# Minibinder replacements against a CPCC family cysteine-rich protein

The target is a CPCC family cysteine-rich protein from Pseudomonadota.

Target sequence: MAILEEFSGYWEPSPRWQGTAYARRRGFFEAHPEHCNGHVPCPACGYPTLRRRNSYDCCSLCGWEDDGQDDPWAHERWGGPNNNSLDQARENFEQTRCVWSLAERGNFSAWNEAVLFDPRAIEARDRICQAYDALMALARPAEIAAQWGKIDAMWSHWDDLEKAIRAEVDRAMKPSE

Starting minibinder sequence: RRLREREREILERLIRRYFERFGSDESLEEAARGFYDYYRNFFDRYGLDPRDPEFYDLLREIR

The two are predicted to dock like this:
């Protein structure tokens, strides 16, 4: 008998998250690596955005820095690099589409704060979420690949929006002539 | 060498990310402390000393 069997099992939600949209997407992407384009699900947002777990990869969508925290310890604040508990980050994501809440404004550089909380940025991240959600309805490899092409294009448009927001911040900080 | 290649790659990424996200007009010592306080878990996990000259060299180079 092996000392340790490798569990490639499904993520099991704590009671708090059962029946939620988070649990549906997290559970789906955990069970369907063929839909994830070589990524693994982020424990905070549930979308397939990480290269691997437990490596301090930062989720490009929500900003969670994966130090290996997950259920059943999601209620705990593990501290750096994440100030919020995983449960709090999951709740924040539903409002801001990042792991921080609007109440945390003032804690960031001007550029980063604008990119996190500008309504256009929040809406753009929500549209990317919808594009990831569409993967869950697809079964054929060609359709899944085509959907990832759309997701990649949306990330390119996100880059353009981020640059525009940063440029607006720069202009607002210059003295008026 | 005290940092392994993987540890150095992660640390460089974290330094860049931290100061881009939070900004810094602080002295090197204040920056090092703020970074350590934020990423204490990383230092503990890999057994890294925040007073190590290699860490300070990376801070000077990257931030």
């Amino acid at each position: 008998m092996a000392i340790l069997e490798e569990f490639s099992g499904y993520w099991e939600p704590s009671p708090r998250w059962q029946g939620t949209a988070y649990a549906r997407r997290r559970g789906f992407f955990e069970a369907h690596p063929e839909h994830c384009n070589g990524h693994v699900p982020c424990p905070a947002c549930g979308y397939p955005t990480l290269r691997r777990r437990n490596s301090y990869d930062c989720c490009s969508l929500c900003g969670w820095e994966d130090d290996g925290q997950d259920d059943p310890w999601a209620h705990e604040r593990w501290g750096g690099p994440n100030n919020n508990s995983l449960d709090q980050a999951r709740e924040n994501f539903e409002q801001t589409r990042c792991v921080w809440s609007l109440a945390e404004r003032g804690n960031f550089s001007a550029w980063n704060e604008a990119v996190l909380f500008d309504p256009r940025a929040i809406e753009a991240r929500d549209r990317i979420c919808q594009a990831y959600d569409a993967l869950m309805a697809l079964a054929r490899p060609a359709e899944i690949a085509a959907q990832w092409g759309k997701i990649d294009a949306m990330w390119s448009h996100w880059d353009d929006l981020e640059k525009a927001i940063r440029a607006e911040v720069d202009r607002a900080m210059k003295p008026s002539e | 060498r005290r940092l392994r290649e993987r540890e150095r790659e992660i640390l460089e990424r974290l330094i860049r990310r931290y100061f881009e996200r939070f900004g810094s007009d602080e002295s090197l010592e204040e920056a090092a402390r703020g970074f350590y306080d934020y990423y204490r878990n990383f230092f503990d996990r890999y057994g890294l000393d925040p007073r190590d000259p290699e860490f300070y060299d990376l801070l000077r180079e990257i931030r």

Every structure described here, and every gain, loss or tie, is a computational estimate rather than a measurement.

## The two helices around target Tyr56

Round 1 changes the binder's leucine 14 to isoleucine and arginine 51 to aspartate, and the variant is predicted to outperform the starting design by a wide margin. The start has no reliable placement on the target, whereas Ile14, in helix 1, now rests against target Tyr56, a strand residue. Asp51 lies in a loop and makes no lasting contact. A better hydrophobic fit or the charge reversal could be responsible, and the two are not tested separately. This variant becomes the template, the best design so far, on which further replacements are made.

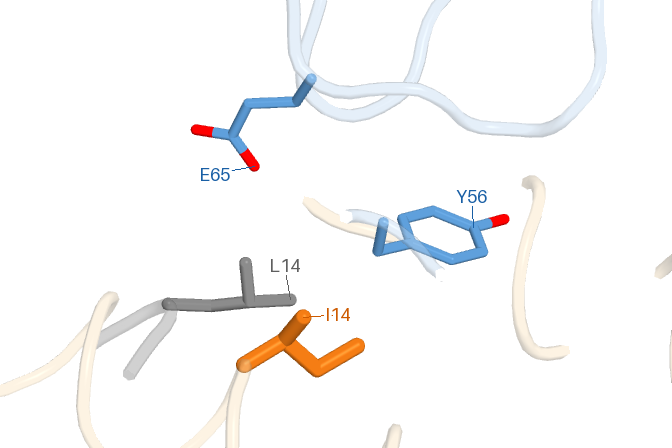
Leucine 14 to isoleucine near target Tyr56 and Glu65, with the old side chain gray, the new one orange and target residues blue. Each close-up shows one of several predicted models, with close polar atoms joined by dashes; some don't hold up in repeat predictions, and the text doesn't count them.

Round 2 changes tyrosine 39 to phenylalanine, after which the binder is expected to grip the target far more loosely than the template does. Tyr39, in helix 2, lies against target Tyr56 and Pro81 and hydrogen-bonds to target Glu65. Phenylalanine keeps the ring but lacks the hydroxyl, and the binder no longer docks convincingly. The hydroxyl's bond to Glu65 therefore appears important for positioning the helix.

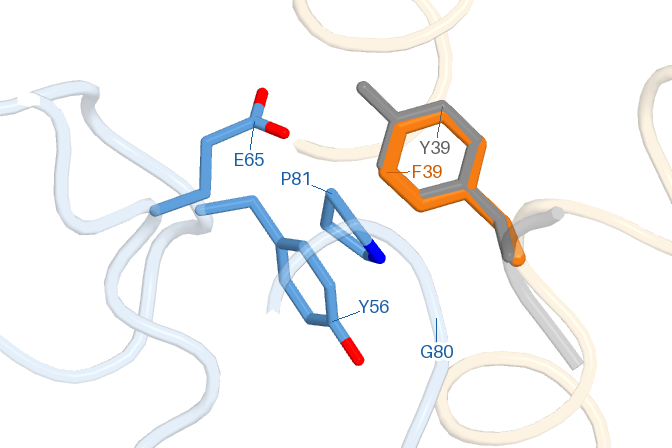
Tyrosine 39 to phenylalanine, with target Tyr56, Glu65, Gly80 and Pro81.

For the round 3 binder, carrying arginine 13 to tyrosine, arginine 17 to tryptophan and arginine 45 to serine, predicted association is strongly disfavored relative to the template. In the template, Arg13 hydrogen-bonds to the backbone of target Ser55. Arg17 bonds to the backbone of target Tyr56, touches Cys58 and forms a salt bridge with Glu65. Arg45, in helix 2, bonds to target Asn54 and the Asp67 backbone. The variant has no dependable pose, plausibly because three long, charged hydrogen-bond donors disappear together.

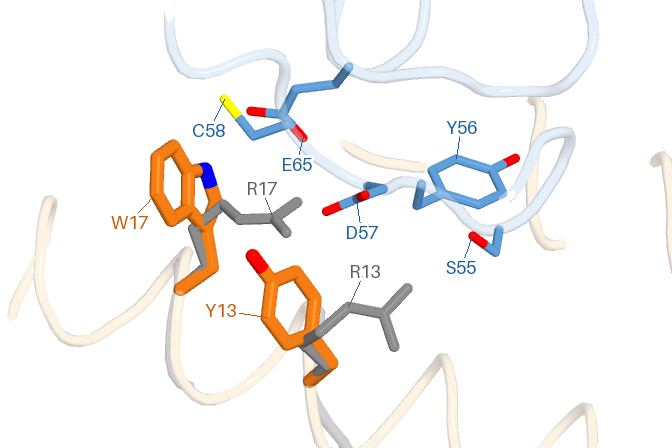
Arginine 17 to tryptophan and arginine 13 to tyrosine, laid onto the earlier pose, with target Ser55, Tyr56, Asp57, Cys58 and Glu65.

Round 4 combines arginine 6 to asparagine, tyrosine 39 to tryptophan and phenylalanine 42 to glutamate, giving what is modelled as a much weaker binder than the template. Again, no clear pose emerges. Arg6 in the template bonds to the backbone of target Arg53 and Asn54, though it sits near the like-charged Arg52. Phe42, in helix 2, lies against target Tyr56 and makes a backbone hydrogen bond to it. Glutamate would put a charge on this aromatic contact, and tryptophan lacks the hydroxyl of Tyr39, but no single replacement can be blamed.

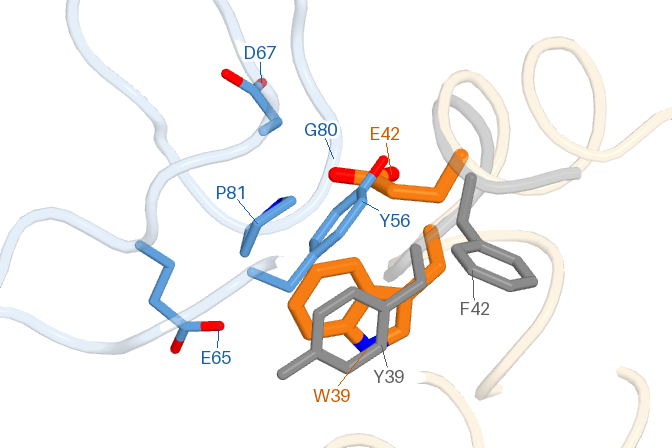
Tyrosine 39 to tryptophan and phenylalanine 42 to glutamate, laid onto the earlier pose, with target Tyr56, Glu65, Asp67, Gly80 and Pro81.

Round 5 changes isoleucine 14 to threonine and arginine 17 to tyrosine, and the variant is computed to fall far short of the template. Its position on the target is uncertain. Threonine offers less hydrophobic surface to target Tyr56, and tyrosine cannot form a salt bridge with target Glu65. Either loss could matter, and the round 1 template stands.

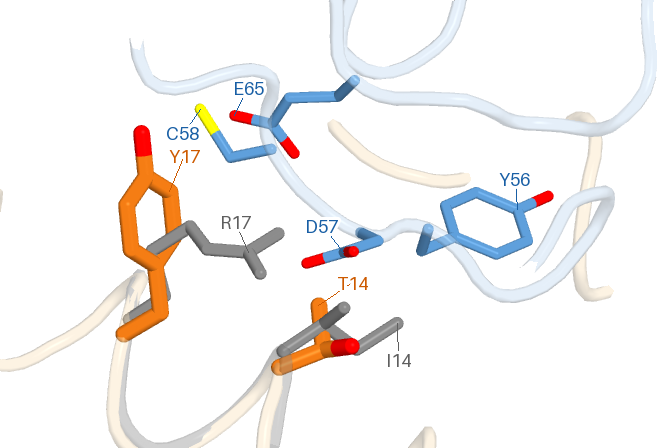
Arginine 17 to tyrosine and isoleucine 14 to threonine, laid onto the earlier pose, with target Tyr56, Asp57, Cys58 and Glu65.

## Helix 2 near target Asn54 and Trp78

Once round 6 changes tyrosine 46 to arginine, the binder is predicted to hold the target more tightly than the template does. Tyr46 only grazes target Asn54, a loop residue, while Arg46 hydrogen-bonds to it. The long, flexible donor seems better suited to this polar site. Nearby, the binder's Tyr38 gains contact with target Gly80 and Arg45 with target Trp78, while Asn41 loses its hydrogen bond and packing with target Tyr56. This variant becomes the template.

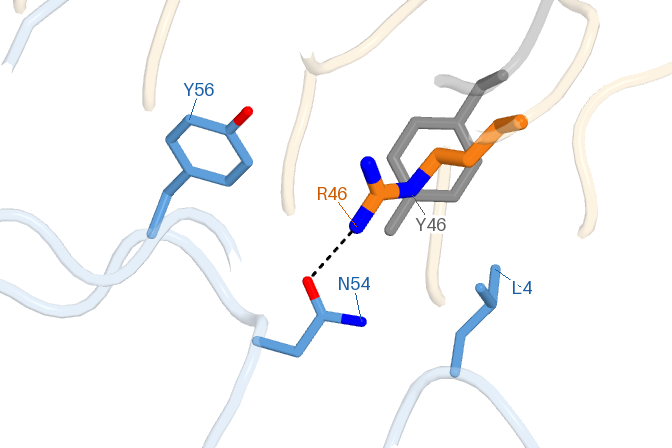
Tyrosine 46 to arginine, with target Leu4, Asn54 and Tyr56.

With serine 27 to proline and asparagine 41 to histidine in round 7, computed association is on par with the template. Position 27, in a binder loop, has no stable target contact with either residue. His41 rests on target Trp78 as Asn41 does, and the binder's Arg46 adds a bond to the Asn54 backbone. The pair is tolerated but not carried forward.

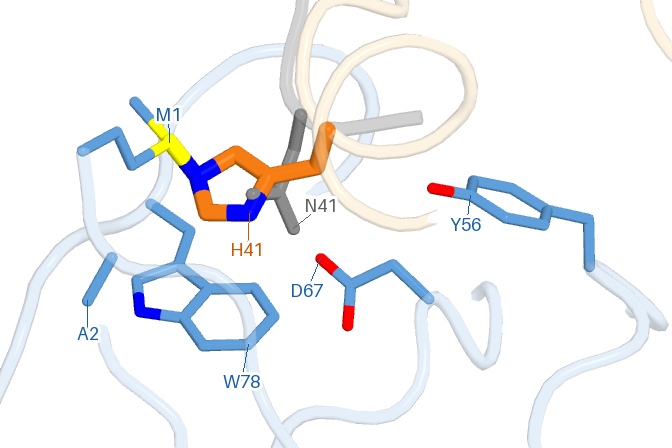
Asparagine 41 to histidine, with target Met1, Ala2, Tyr56, Asp67 and Trp78.

Versus the template, the round 8 variant, asparagine 41 to tryptophan, is predicted to be the weaker binder. Both side chains lie against target Trp78, so the contacts do not explain the decline. The large indole may fit less comfortably than asparagine or histidine.

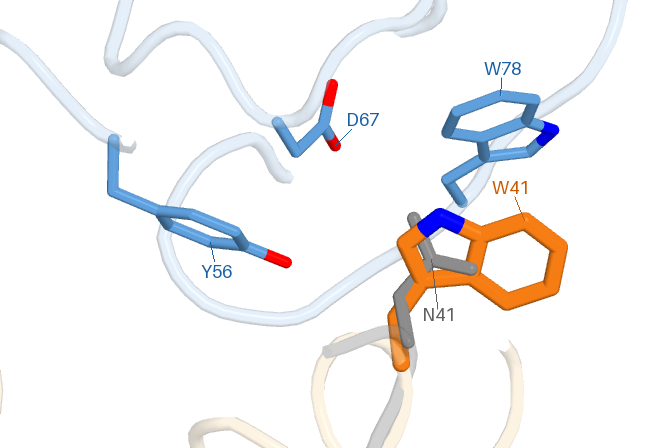
Asparagine 41 to tryptophan, with target Tyr56, Asp67 and Trp78.

Round 9 changes arginine 17 to glutamine and arginine 45 to histidine, and the variant is expected to underperform the template. Gln17 hydrogen-bonds to target Glu65 but gives up the salt bridge, the Tyr56 backbone bond and the Cys58 contact. His45 keeps contact with target Trp78 and adds Leu4, while the binder's Arg13 gains a bond to the Tyr56 backbone. The losses at position 17 are the likelier cause, though they are not isolated.

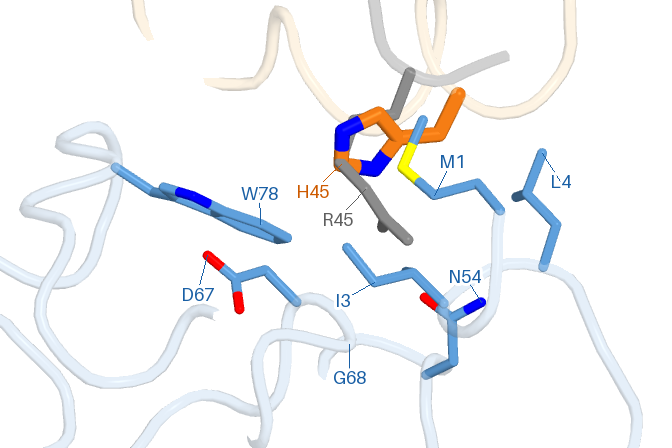
Arginine 45 to histidine, with target Met1, Ile3, Leu4, Asn54, Asp67, Gly68 and Trp78.

## The target loop from Arg52 to Ser55 and its neighbors

Once round 10 introduces arginine 6 to glutamate, asparagine 41 to histidine and arginine 45 to asparagine, the modelled grip is tighter than the template's. Arg6, in helix 1, forms a salt bridge with target Glu5 but presses against the positive target Arg52. Glu6 gives up both the bridge and the repulsion, and only brushes Arg52. His41 stays on target Trp78, and Asn45 makes faint contact with Asp67 and Trp78.

Elsewhere, the binder's Arg46 shifts its hydrogen bond to the Asn54 backbone, and Arg13 gains one to the Tyr56 backbone while coming close to Arg52. Reduced repulsion at position 6 may contribute, but the gain belongs to the set as a whole. All three replacements enter the template.

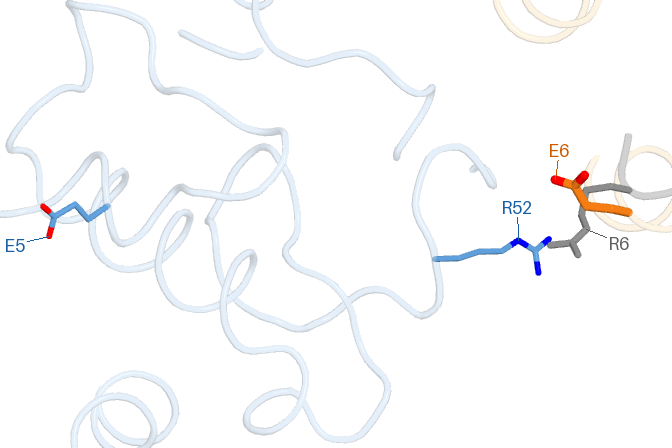
Arginine 6 to glutamate, with target Glu5 and Arg52.

For the round 11 binder, with glutamate 6 to methionine and arginine 17 to valine, association is predicted to be far less favorable than for the template. Met6 settles against target Arg52, but Val17 keeps none of arginine's contacts with target Tyr56, Cys58 and Glu65. The binder shifts, its Tyr39 stops packing against Glu65, and its Arg13 moves away from Arg52. Valine is probably too short to reach these strand residues, although methionine may share responsibility.

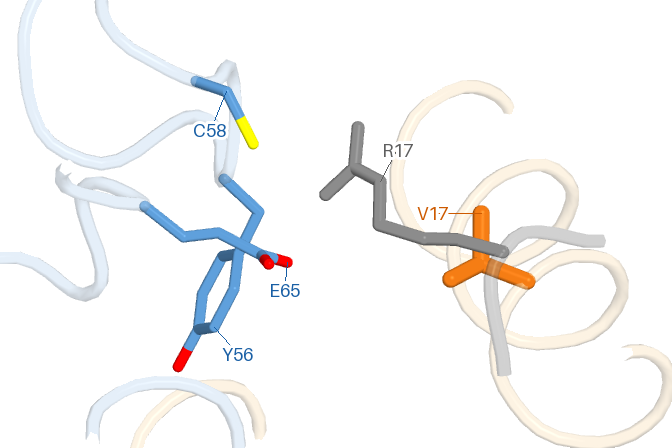
Arginine 17 to valine, with target Tyr56, Cys58 and Glu65.

Round 12, glutamate 6 to aspartate, gives a binder computed to be about as good as the template. The shorter acid loses the faint touch on target Arg52 and makes no other lasting contact, which suggests that this touch contributes little. The template keeps Glu6.

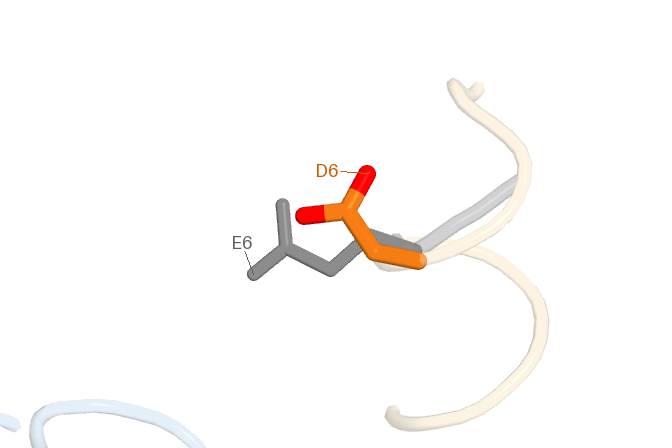
Glutamate 6 to aspartate, with the old binder laid onto the new pose and no target residue close enough to draw.

Round 13 changes asparagine 45 to arginine and arginine 46 to histidine, and predicted binding falls well below the template's. Arg45 hydrogen-bonds to target Asn54 and the Asp67 backbone, but His46 loses the Asn54 backbone bond and finds no other partner. The pose moves, and the binder's Tyr38 gains a bond to the Pro81 backbone, while Arg13 loses its Tyr56 backbone bond and its salt bridge with target Asp57. An arginine at 45 apparently cannot stand in for one at 46.

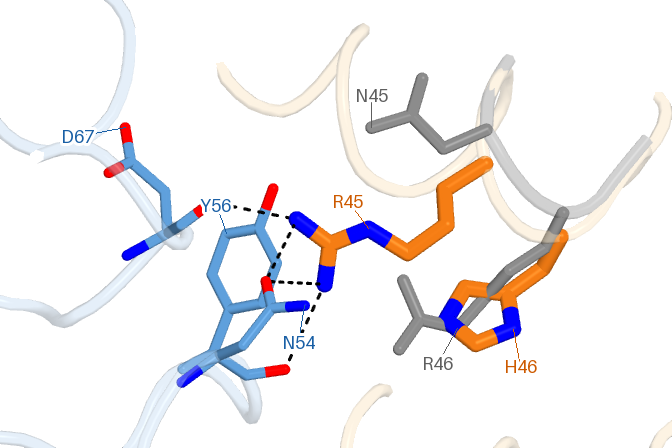
Asparagine 45 to arginine and arginine 46 to histidine, with the old binder laid onto the new pose, beside target Asn54, Tyr56 and Asp67.

After round 14 changes glutamate 9 to tyrosine, arginine 13 to asparagine and phenylalanine 42 to tyrosine, the binder is expected to hold the target much more loosely than the template does. Tyr9 trades a salt bridge with target Arg52 for a glancing contact. Asn13 avoids the repulsion from Arg52 but loses the Asp57 salt bridge and the bonds to the Ser55 and Tyr56 backbones. Tyr42 preserves phenylalanine's contacts with Tyr56, so the two helix 1 replacements are the more plausible cause.

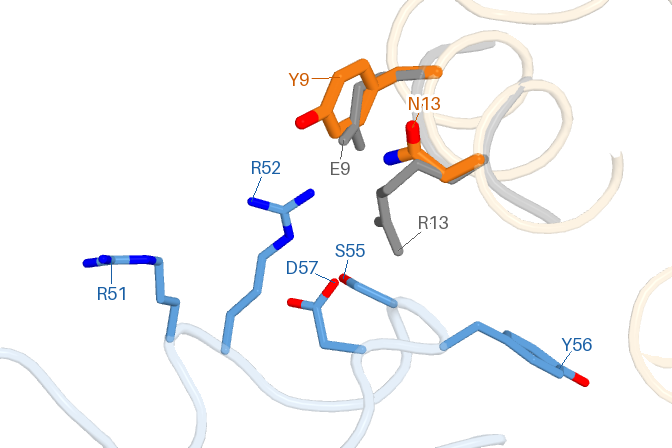
Arginine 13 to asparagine and glutamate 9 to tyrosine, with target Arg51, Arg52, Ser55, Tyr56 and Asp57.

For the round 15 binder, carrying arginine 46 to phenylalanine, modelled association is heavily disfavored relative to the template. The ring cannot donate a hydrogen bond to the target's Asn54 backbone and only skims Asn54 and Tyr56. New bonds from the binder's His41 to the Trp78 backbone and from Asn45 to the Asp67 backbone do not compensate. Together with the tyrosine and histidine results, this suggests that position 46 needs a donor with arginine's reach.

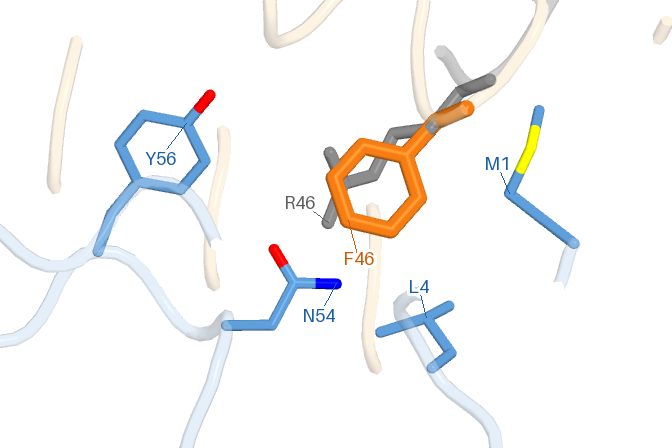
Arginine 46 to phenylalanine, with target Met1, Leu4, Asn54 and Tyr56.

## Helix 1 along the target's strand residues

Versus the template, the round 16 variant, isoleucine 10 to glutamate, is predicted to be a far weaker binder. Ile10 lies against target Ser55 and Tyr56. Glu10 keeps the Ser55 contact and gains a salt bridge with target Arg52, but leaves Tyr56, and the binder's Arg13 loses its bridge with Asp57. Hydrophobic cover for Tyr56 seems to be worth more here than a new charge pair.

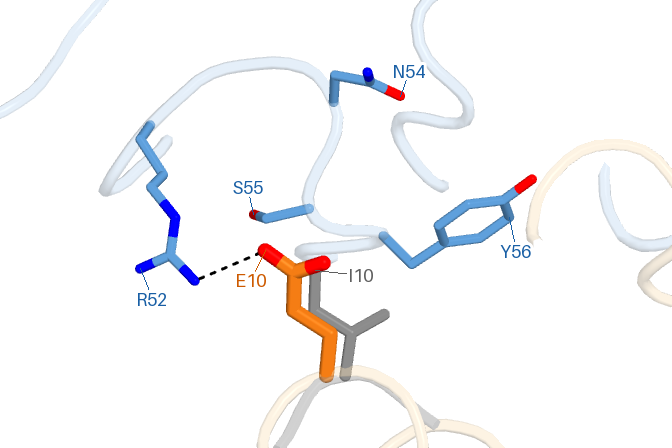
Isoleucine 10 to glutamate, with target Arg52, Asn54, Ser55 and Tyr56.

Round 17 changes arginine 17 to valine alone, and the variant is computed to underperform the template by a large margin. As in round 11, the contacts with target Tyr56, Cys58 and Glu65 vanish, and the binder's Tyr39 no longer packs against Glu65. Valine is thus enough to cause a large decline without Met6. Arg17 appears both to anchor helix 1 and to support the neighboring contact from helix 2.

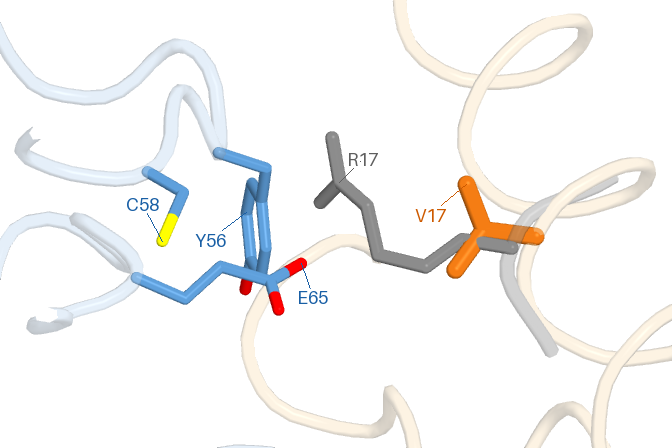
Arginine 17 to valine on its own, with target Tyr56, Cys58 and Glu65.

## The interface as a whole

The best design is the round 10 template, which carries Glu6, Ile14, His41, Asn45, Arg46 and Asp51 as changes from the start. It is predicted to bind far better than the starting design, and its interface is modelled with confidence.

Final minibinder sequence: RRLREEEREILERIIRRYFERFGSDESLEEAARGFYDYYRHFFDNRGLDPDDPEFYDLLREIR

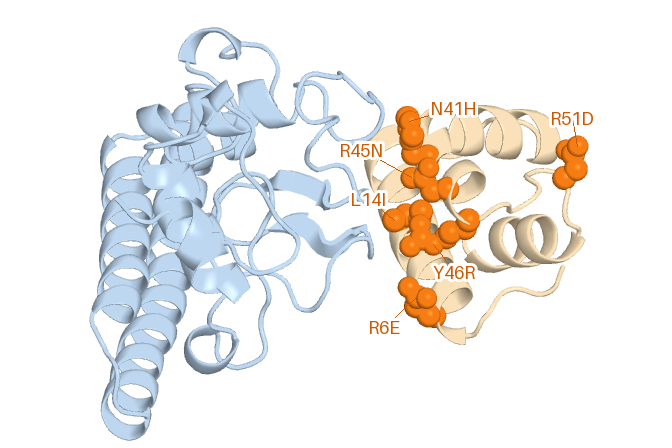
The final complex, with the target pale blue, the binder pale orange and side chains that differ from the start as orange spheres.

The predictions favor a binder that surrounds target Tyr56 with hydrophobic side chains, namely isoleucine at 10 and 14 and aromatic rings at 39 and 42. Position 39 calls for tyrosine, whose hydroxyl can bond to target Glu65. Around this core they favor three arginines: Arg17 for target Glu65 and the Tyr56 backbone, Arg46 for the Asn54 backbone and, on less direct evidence, Arg13 for Asp57 and the Ser55 and Tyr56 backbones. At the edges, the binder's Glu9 pairs with target Arg52 and Tyr38 covers Gly80 and Pro81. Either acid suits position 6, and asparagine or histidine suits position 41 beside target Trp78.

The predictions disfavor an acid at 10, phenylalanine at 39, tryptophan at 41, and short or ring-shaped substitutes for the three arginines, even when new contacts appear elsewhere.